# Questions at the interface: a two-helix minibinder on a sigma-70 family factor

The target is the Sigma-70 family RNA polymerase sigma factor from Actinomycetes. Everything said here about binding rests on computed structure predictions, not on measurements.

Target sequence: MGLRLVRAGKHKGDGPSLATEADVRLAYDAHGSELYRYAVRATGDGGASQDIVQEIFLRAWRSGHLFDPALASLRVWLFAIARNVVVDHHRAVGARPWLRGLTDQPADVGPPVADHSERLVHAWVVEEALERIGQEHRQAVTETYLKDRPYADVAAELGIPIGTLRSRVFYGLKALRVVLDEMEVTL

Starting minibinder, the first working design: SEEEAEELLELFFETARFFATLLRLYVKLVRQGSNPEVVDKVATLLVNTRKHIFDFWEEYQEVRRRQ

Folding the sequences together gives this model.
């Protein structure tokens, strides 16, 4: 939470915005059902999920001056907030909801073919997707996103300009996203 | 420079799109009852990716103020 919510002053155009209650209502009408389904999937609780969706839009409204439709779609912005609300909900319950949900569910759905299901499990999906993109792109994404290393340090270590590393990350993420989308279809 | 600002903005958007993809994957893994270690790895990647979104936005703003 390092970012201070200072008014950015961007106030141009009639594109999507979160500046008014009416804007927030339009965003709710457009994305509320999708966010609700996300919350239900993340918590397993329909009642908590309604509260979570409400909290998502309250946070979006409070930080709406930081949303710039020229920089990100409203949907992307709202789902970024959704992740944080789900994490906070997990902490409020005093346990990891997904781990608690998994232990409750394994009795019913358990990994039926644990050996071969675990080889097909989706931490693999990210690593397998990385194997499907070019080596330079894979290296750039691995160092910056998986290992969370500063770009300046990675660029210096690799002996390349920071702009080159940024380009490799950009194309690497783009390629990785395509591969992950394709693999998800077969899951 | 304007070129650097454009690069940072493109990275911001692409990182946000990547985040959305990861979030969809995360939700699917949770619903399938996947191995907790797998779910935790994707959650860690989500956290790191979210940090990069804000870092690129902040860097973009800084470059624009100098222009």

## Helix 2 beside Thr144 to Tyr151 of the target

Would the His52 to Lys variant bind the target better or worse than the working design?

Better, by a large predicted margin. His52, on the binder's helix 2, bonds to the backbone of the target's Thr144 and rests against Thr144, Tyr145 and Tyr151. Lys52 keeps the backbone bond and the Tyr145 contact, and adds a salt bridge to the target's Asp148. That bridge replaces one from the binder's neighbouring Lys51. A positive charge beside an acidic residue probably helps, though the whole binder also shifts a little. Lys52 is carried forward.

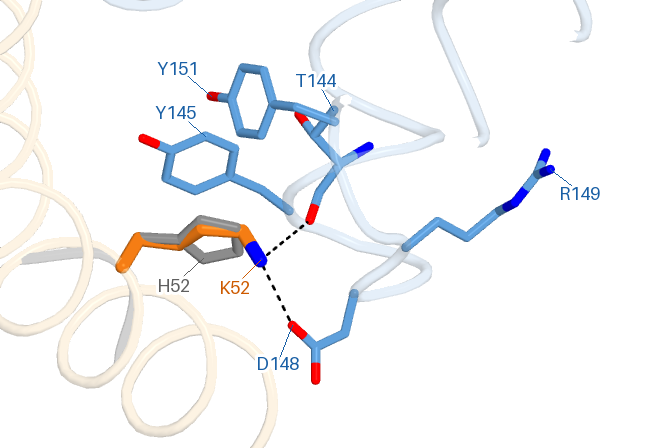
His52 to Lys, with the old side chain in gray, the new one in orange and the target's Thr144, Tyr145, Asp148, Arg149 and Tyr151 in blue. Each close-up shows one of several predicted models, with close polar atoms joined by dashes; the text counts only contacts that most of the models share.

## Helix 1 along Arg166 to Leu187 of the target

Would you expect Glu7 to Gln, Arg17 to Phe, Leu22 to Phe and Arg31 to Trp, made together on helix 1, to help this binder engage the target?

No, they are predicted to hinder engagement badly. Glu7 forms a salt bridge with the target's Arg166; Gln7 has no charge to do so and bonds to the backbone of Gly163 instead. Phe17 still touches the target's Arg177, Phe22 gains contact with Val126, and Trp31 finds no lasting partner. Elsewhere, the binder's Lys28 loses its backbone bond to Glu184 and its contact with Leu187. The lost charge pairing may contribute, but the four substitutions cannot be separated. The working design stays.

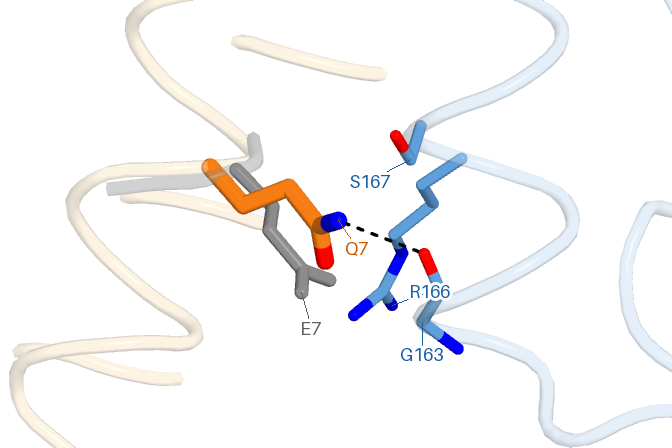
Glu7 to Gln, shown with the target's Gly163, Arg166 and Ser167.

Does the variant with Glu10 to Trp, Leu45 to Trp, Arg50 to Leu and Phe56 to Tyr outperform the working design at binding?

No, it is predicted to underperform by a wide margin. On helix 2, Leu45 sits among the target's Val126, Tyr145 and Leu146; Trp45 ends up at Asn84. Leu50 exchanges Trp98 for Leu173, Leu176 and Arg177, while Trp10 on helix 1 and Tyr56 on helix 2 lose their target contacts. The binder adopts a different placement altogether. The larger Trp45 may no longer fit the greasy site Leu45 fills, but no substitution is tested alone here. None is kept.

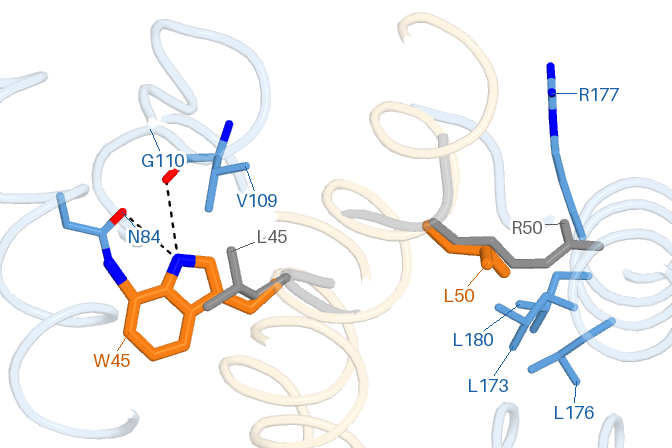
Leu45 to Trp and Arg50 to Leu, shown with the target's Asn84, Val109, Gly110, Leu173, Leu176, Arg177 and Leu180.

Is there any binding benefit from Arg31 to Gln?

None; it is a predicted liability. Arg31, on helix 1, has only a glancing contact with the target's Asp108. Gln31 gains more: hydrogen bonds to Ser63 and to the backbone of Arg59. The binder's Leu23 also picks up Val76, Trp77 and Ala80, yet Lys28 loses its bond to the backbone of Glu184. The new contacts don't explain the weaker result, so Arg31 remains.

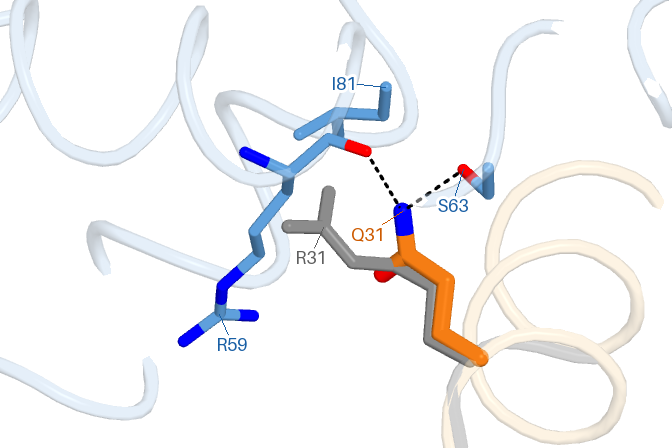
Arg31 to Gln, shown with the target's Arg59, Ser63 and Ile81.

Do Glu7 to Arg, Glu10 to Lys and Glu14 to Ile on helix 1, with Glu58 to Tyr on helix 2, favour or disfavour binding to the target?

Together they disfavour it strongly, according to the prediction. Glu14 pairs with the target's Arg177 and bonds to the backbone of Lys174; Ile14 keeps only the contacts with Phe170, Leu173 and Lys174. Arg7 gives up the salt bridge to Arg166, and the binder's Glu4 loses its own bridge to that residue. Lys10 still touches Phe170, and residue 58 has no target contact before or after. Removing acids from a basic surface is a likely cause, shared among several positions. The working design is unchanged.

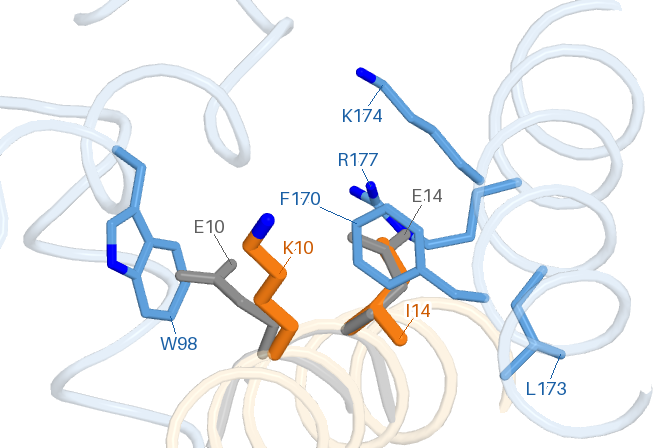
Glu14 to Ile and Glu10 to Lys, shown with the target's Trp98, Phe170, Leu173, Lys174 and Arg177.

Would the variant with Glu10 to Asp, Gln32 to Lys, Glu37 to Gly and Phe56 to Asn bind better or worse than the working design?

Better, the prediction says. Asp10 keeps the negative charge and the contact with the target's Phe170. Lys32, near the end of helix 1, reaches Glu118 and the backbone of Leu187, where Gln32 only brushed Leu187. Asn56, on helix 2, swaps Phe56's contact with Tyr151 for a hydrogen bond to it. Gly37 touches nothing, as Glu37 did. Lys32's charge near an acidic residue may help, but the gain belongs to the group. All four substitutions join Lys52 in the working design.

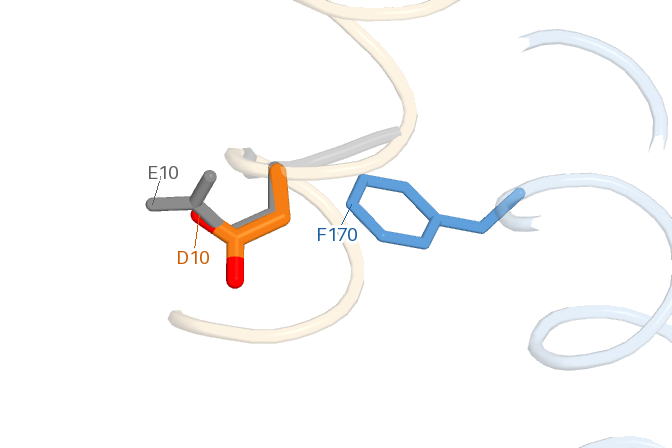
Glu10 to Asp, shown with the target's Phe170.

## The middle of helix 2 and its neighbours

Would you expect Leu11 to Asn and Phe19 to Asn on helix 1, with Asn48 to Phe and Lys52 to Phe on helix 2, to help this binder engage the target?

No, they are predicted to hinder it severely, and the model finds no reliable placement for the binder. In the working design, Leu11 lies against the target's Tyr151, Arg166, Val169 and Phe170. Asn48 bonds to the backbone of Tyr145 and Leu146, and Lys52 to that of Arg149. Phe19 has no steady contact. The set puts a polar residue where a greasy one sat and greasy residues where polar ones bonded, a plausible but unseparated cause. The working design stands.

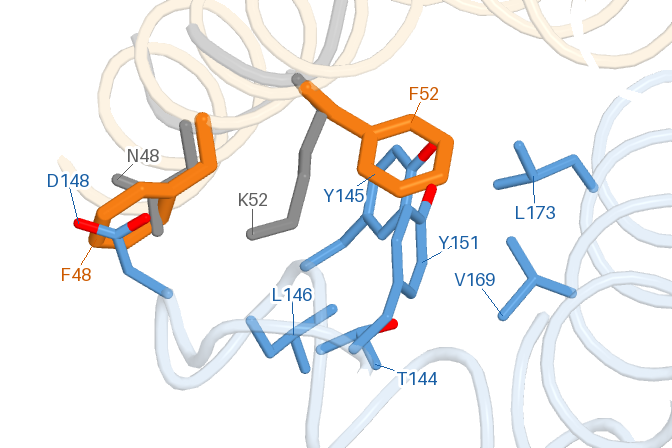
Lys52 to Phe and Asn48 to Phe, shown with the target's Thr144, Tyr145, Leu146, Asp148, Tyr151, Val169 and Leu173.

Does the variant with Phe13 to Val, Thr21 to Asn, Lys32 to Arg and Leu45 to Pro outperform the working design?

No, it is predicted to fall far short. Arg32 actually gains a salt bridge to the target's Glu118 and a hydrogen bond to His122. On helix 2, however, Pro45 keeps only a trace of Leu45's contact with Leu146, and Asn48 loses its bond to the backbone of Tyr145. Asn21 holds Arg177 and Leu180 more loosely, and position 13 touches nothing either way. Proline tends to disrupt helices, which may matter most, though the test doesn't isolate it. None is adopted.

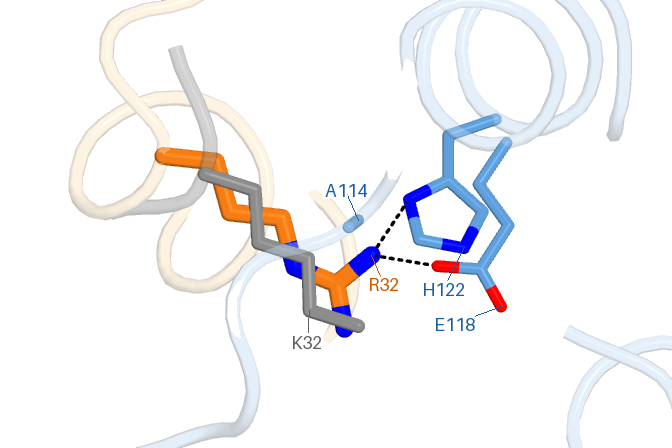
Lys32 to Arg, shown with the target's Ala114, Glu118 and His122.

Is there any binding benefit from Leu8 to Ile, Glu14 to Arg, Asn48 to Leu and Lys52 to Arg together?

None; the set is a serious predicted liability, with no trustworthy placement for the binder. Before the change, helix 1 offers Leu8 to the target's Arg166 and Glu14 to Arg177, while Asn48 and Lys52 on helix 2 hold the backbone around Tyr145 to Arg149. Arg14 would set a positive charge facing Arg177, a likely source of repulsion. How much each substitution costs is unknown, and the working design is retained.

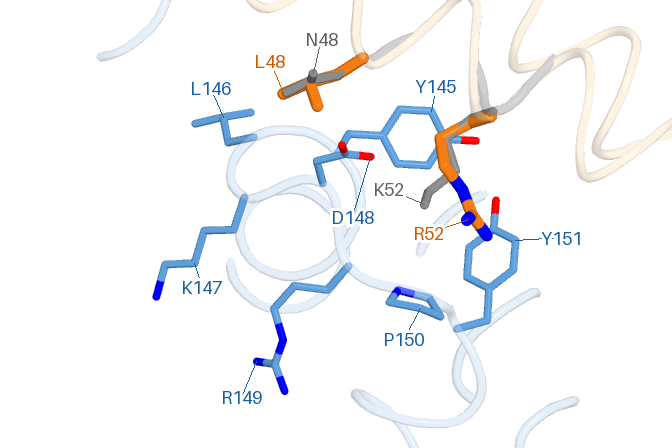
Lys52 to Arg and Asn48 to Leu, shown with the target's Tyr145, Leu146, Lys147, Asp148, Arg149, Pro150 and Tyr151.

Do Leu29 to Ala on helix 1 and Leu45 to Lys, Phe54 to Tyr and Glu58 to Leu on helix 2 favour or disfavour binding?

They are predicted to disfavour it heavily, again leaving the binder without a dependable position. Leu29 normally rests on the target's His122, and Leu45 on Val126, Tyr145 and Leu146. Positions 54 and 58 have no steady target contact. A charged Lys45 probably suits that greasy site poorly, but Ala29 changes the interface too. The working design keeps its original residues.

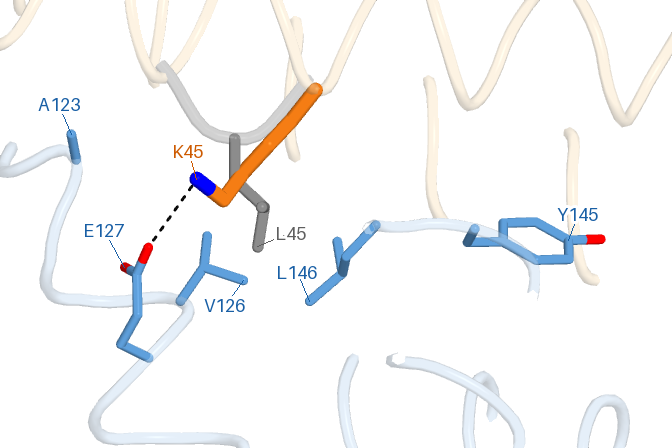
Leu45 to Lys, shown with the target's Ala123, Val126, Glu127, Tyr145 and Leu146.

Would the Asn48 to Asp variant bind better or worse than the working design?

Worse, and by a large predicted margin, from this single substitution. Asn48 bonds to the backbone of the target's Tyr145 and Leu146 and sits against Asp148; Asp48 has no steady contact at all. As the binder shifts, Glu7 regains a salt bridge to Arg166, but Lys41 loses its bridge to Glu127 and Thr49 leaves Tyr145. Repulsion between Asp48 and the target's Asp148 is a reasonable inference. Asn48 stays.

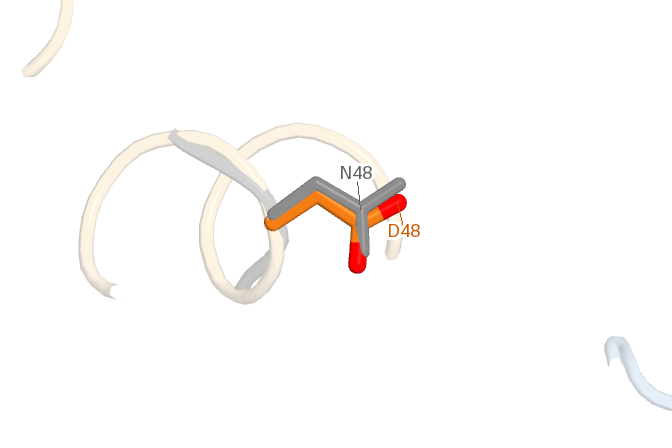
Asn48 to Asp, with no target residue close enough to be drawn.

## Both helices near Trp124 to Glu127 of the target

Would you expect Phe19 to Tyr and Leu29 to Tyr on helix 1, with Val38 to Leu and Glu58 to Phe on helix 2, to help the binder engage the target?

No, they are predicted to hinder engagement greatly. Leu29's contact with the target's His122 becomes a faint one with Val125, and Val38's hold on His122 and Ala123 shrinks to a light touch on Trp124. Phe58 only grazes Glu21, and position 19 stays out of contact. Lys28 also loses its bond to the backbone of Glu184. The bulkier side chains at 29 and 38 may fit less well, but the blame can't be divided. The working design continues.

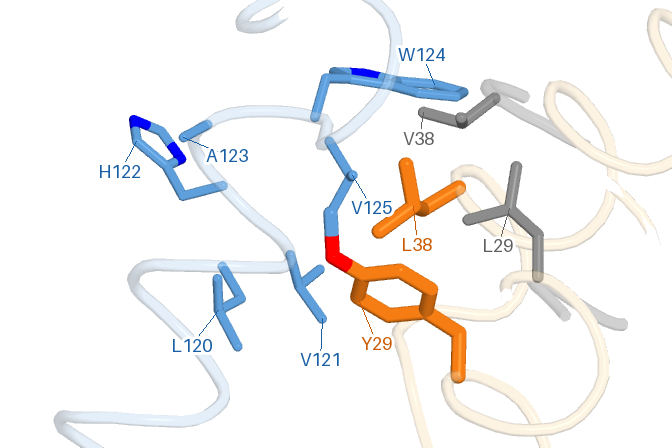
Val38 to Leu and Leu29 to Tyr, shown with the target's Leu120, Val121, His122, Ala123, Trp124 and Val125.

Does the Phe18 to Trp variant outperform the working design?

No, the prediction has it underperforming. Phe18, on helix 1, nestles against the target's Leu173, Leu176 and Arg177. Trp18 keeps all three and adds Leu180, so its own contacts look richer. The binder shifts, however, and Leu45 on helix 2 loses Tyr145. The larger ring may cost fit elsewhere. Phe18 remains.

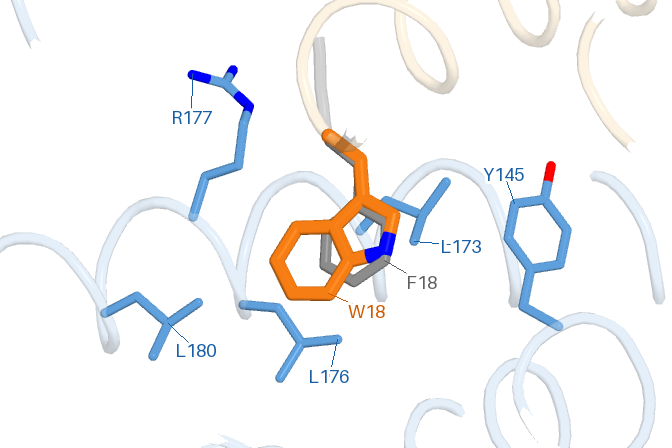
Phe18 to Trp, shown with the target's Tyr145, Leu173, Leu176, Arg177 and Leu180.

Is there any binding benefit from Glu58 to Ser?

No benefit and no harm is predicted. Residue 58, on helix 2, has no steady contact with the target as either Glu or Ser, which fits the neutral result despite a small shift in placement. The substitution is not carried forward.

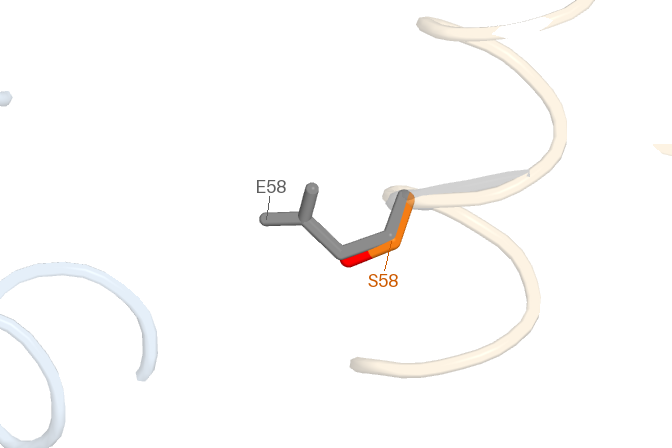
Glu58 to Ser, with no target residue close enough to be drawn.

Do Phe19 to Leu on helix 1 and Leu45 to Ser, Glu59 to Asn and Gln61 to Asn on helix 2 favour or disfavour binding?

They are predicted to disfavour it by a wide margin. Ser45 retains only slight contact with the target's Trp124 and Leu146, where Leu45 fills a site formed with Val126 and Tyr145. Asn59 loses Glu59's salt bridge to Arg166, and Thr49 drops its contact with Tyr145. Positions 19 and 61 touch nothing before or after. Small, polar Ser45 probably leaves the greasy site underfilled, though Asn59 may also contribute. The working design holds.

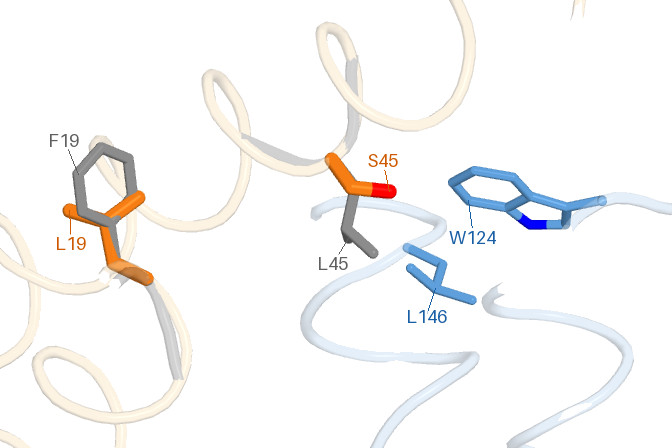
Leu45 to Ser and Phe19 to Leu, shown with the target's Trp124 and Leu146.

Would the variant with Phe12 to Asn, Lys41 to Tyr, Lys52 to Ala and Glu58 to Gln bind better or worse than the working design?

Worse, by a large predicted margin, and with a different placement on the target. Tyr41, on helix 2, touches Trp124, Val126 and Glu127 but cannot keep Lys41's salt bridge to Glu127. Ala52 still meets Tyr145 but loses the bond to the backbone of Arg149. Positions 12 and 58 have no steady target contact. Losing two positive charges is a likely handicap, shared between 41 and 52. Nothing is carried forward.

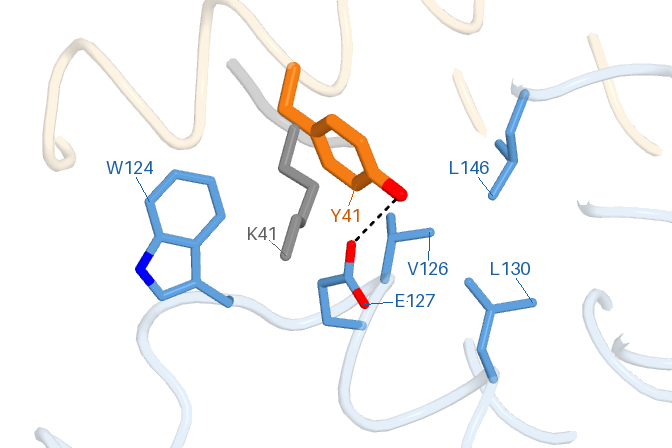
Lys41 to Tyr, shown with the target's Trp124, Val126, Glu127, Leu130 and Leu146.

Would you expect Val38 to Glu, Lys41 to Arg, Thr44 to Gln and Glu59 to Asp, all on helix 2, to help the binder engage the target?

Yes, they are predicted to help. Glu38 bonds to the backbone of the target's Val125 and touches Trp124, replacing Val38's contacts with His122 and Ala123. Arg41 keeps the salt bridge to Glu127 and adds Trp124 and Leu146. Gln44 touches nothing, and Asp59 loses the bridge to Arg166, so that bridge seems dispensable in this setting. The polar contacts at 38 and 41 may account for the gain, but the four arrive together. All four enter the working design.

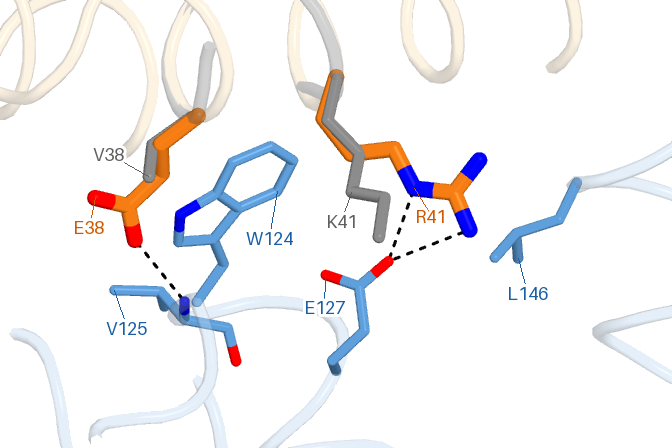
Lys41 to Arg and Val38 to Glu, shown with the target's Trp124, Val125, Glu127 and Leu146.

## The design that results

Which design is the overall best? It is this last one, predicted to bind far better than the starting minibinder. It carries Asp10, Lys32, Gly37, Glu38, Arg41, Gln44, Lys52, Asn56 and Asp59.

Final design: SEEEAEELLDLFFETARFFATLLRLYVKLVRKGSNPGEVDRVAQLLVNTRKKIFDNWEDYQEVRRRQ

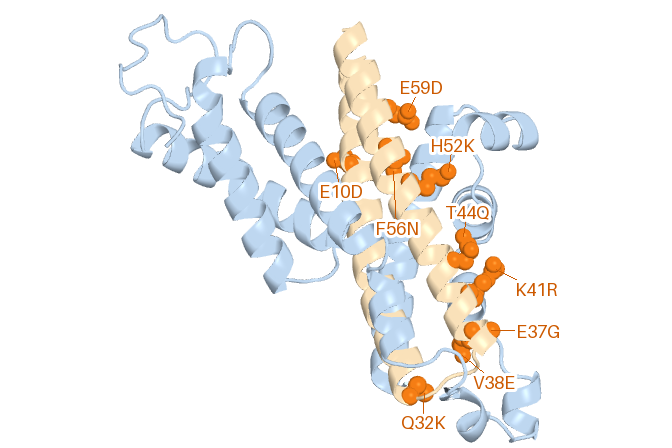
The whole final complex, with the target in pale blue, the binder in pale orange and the side chains that differ from the start as orange spheres.

## What this target wants from a binder

Which positions carry the interface, and what does each need? On helix 1, the predictions favor acids facing the target's basic Arg166 and Arg177: Glu4 and Glu14 fill those roles, and both replacements at 14 appear in much weaker sets. Phe18 suits the Leu173 and Leu176 surface better than Trp does. Arg24 and Lys28 serve the far end, near Asp181 and Glu184.

On helix 2, Asn48 is the clearest requirement: Asp alone is very costly, and Phe and Leu occur only in failing groups. Position 45 appears to want Leu, since Trp, Pro, Lys and Ser all coincide with large losses, though never alone. Lys52 brings a large gain by itself over His, while Arg, Phe and Ala there appear only in poor combinations. Glu38 and Arg41 look favorable as part of their group.

What should be avoided? The predictions argue against placing an acid beside Asp148, stripping acids from the side facing the target's arginines, and putting polar or oversized residues in Leu45's site. New contacts alone are no guarantee, as Gln31 and Trp18 show. Position 58, which lies away from the target, tolerates Ser and offers little to gain.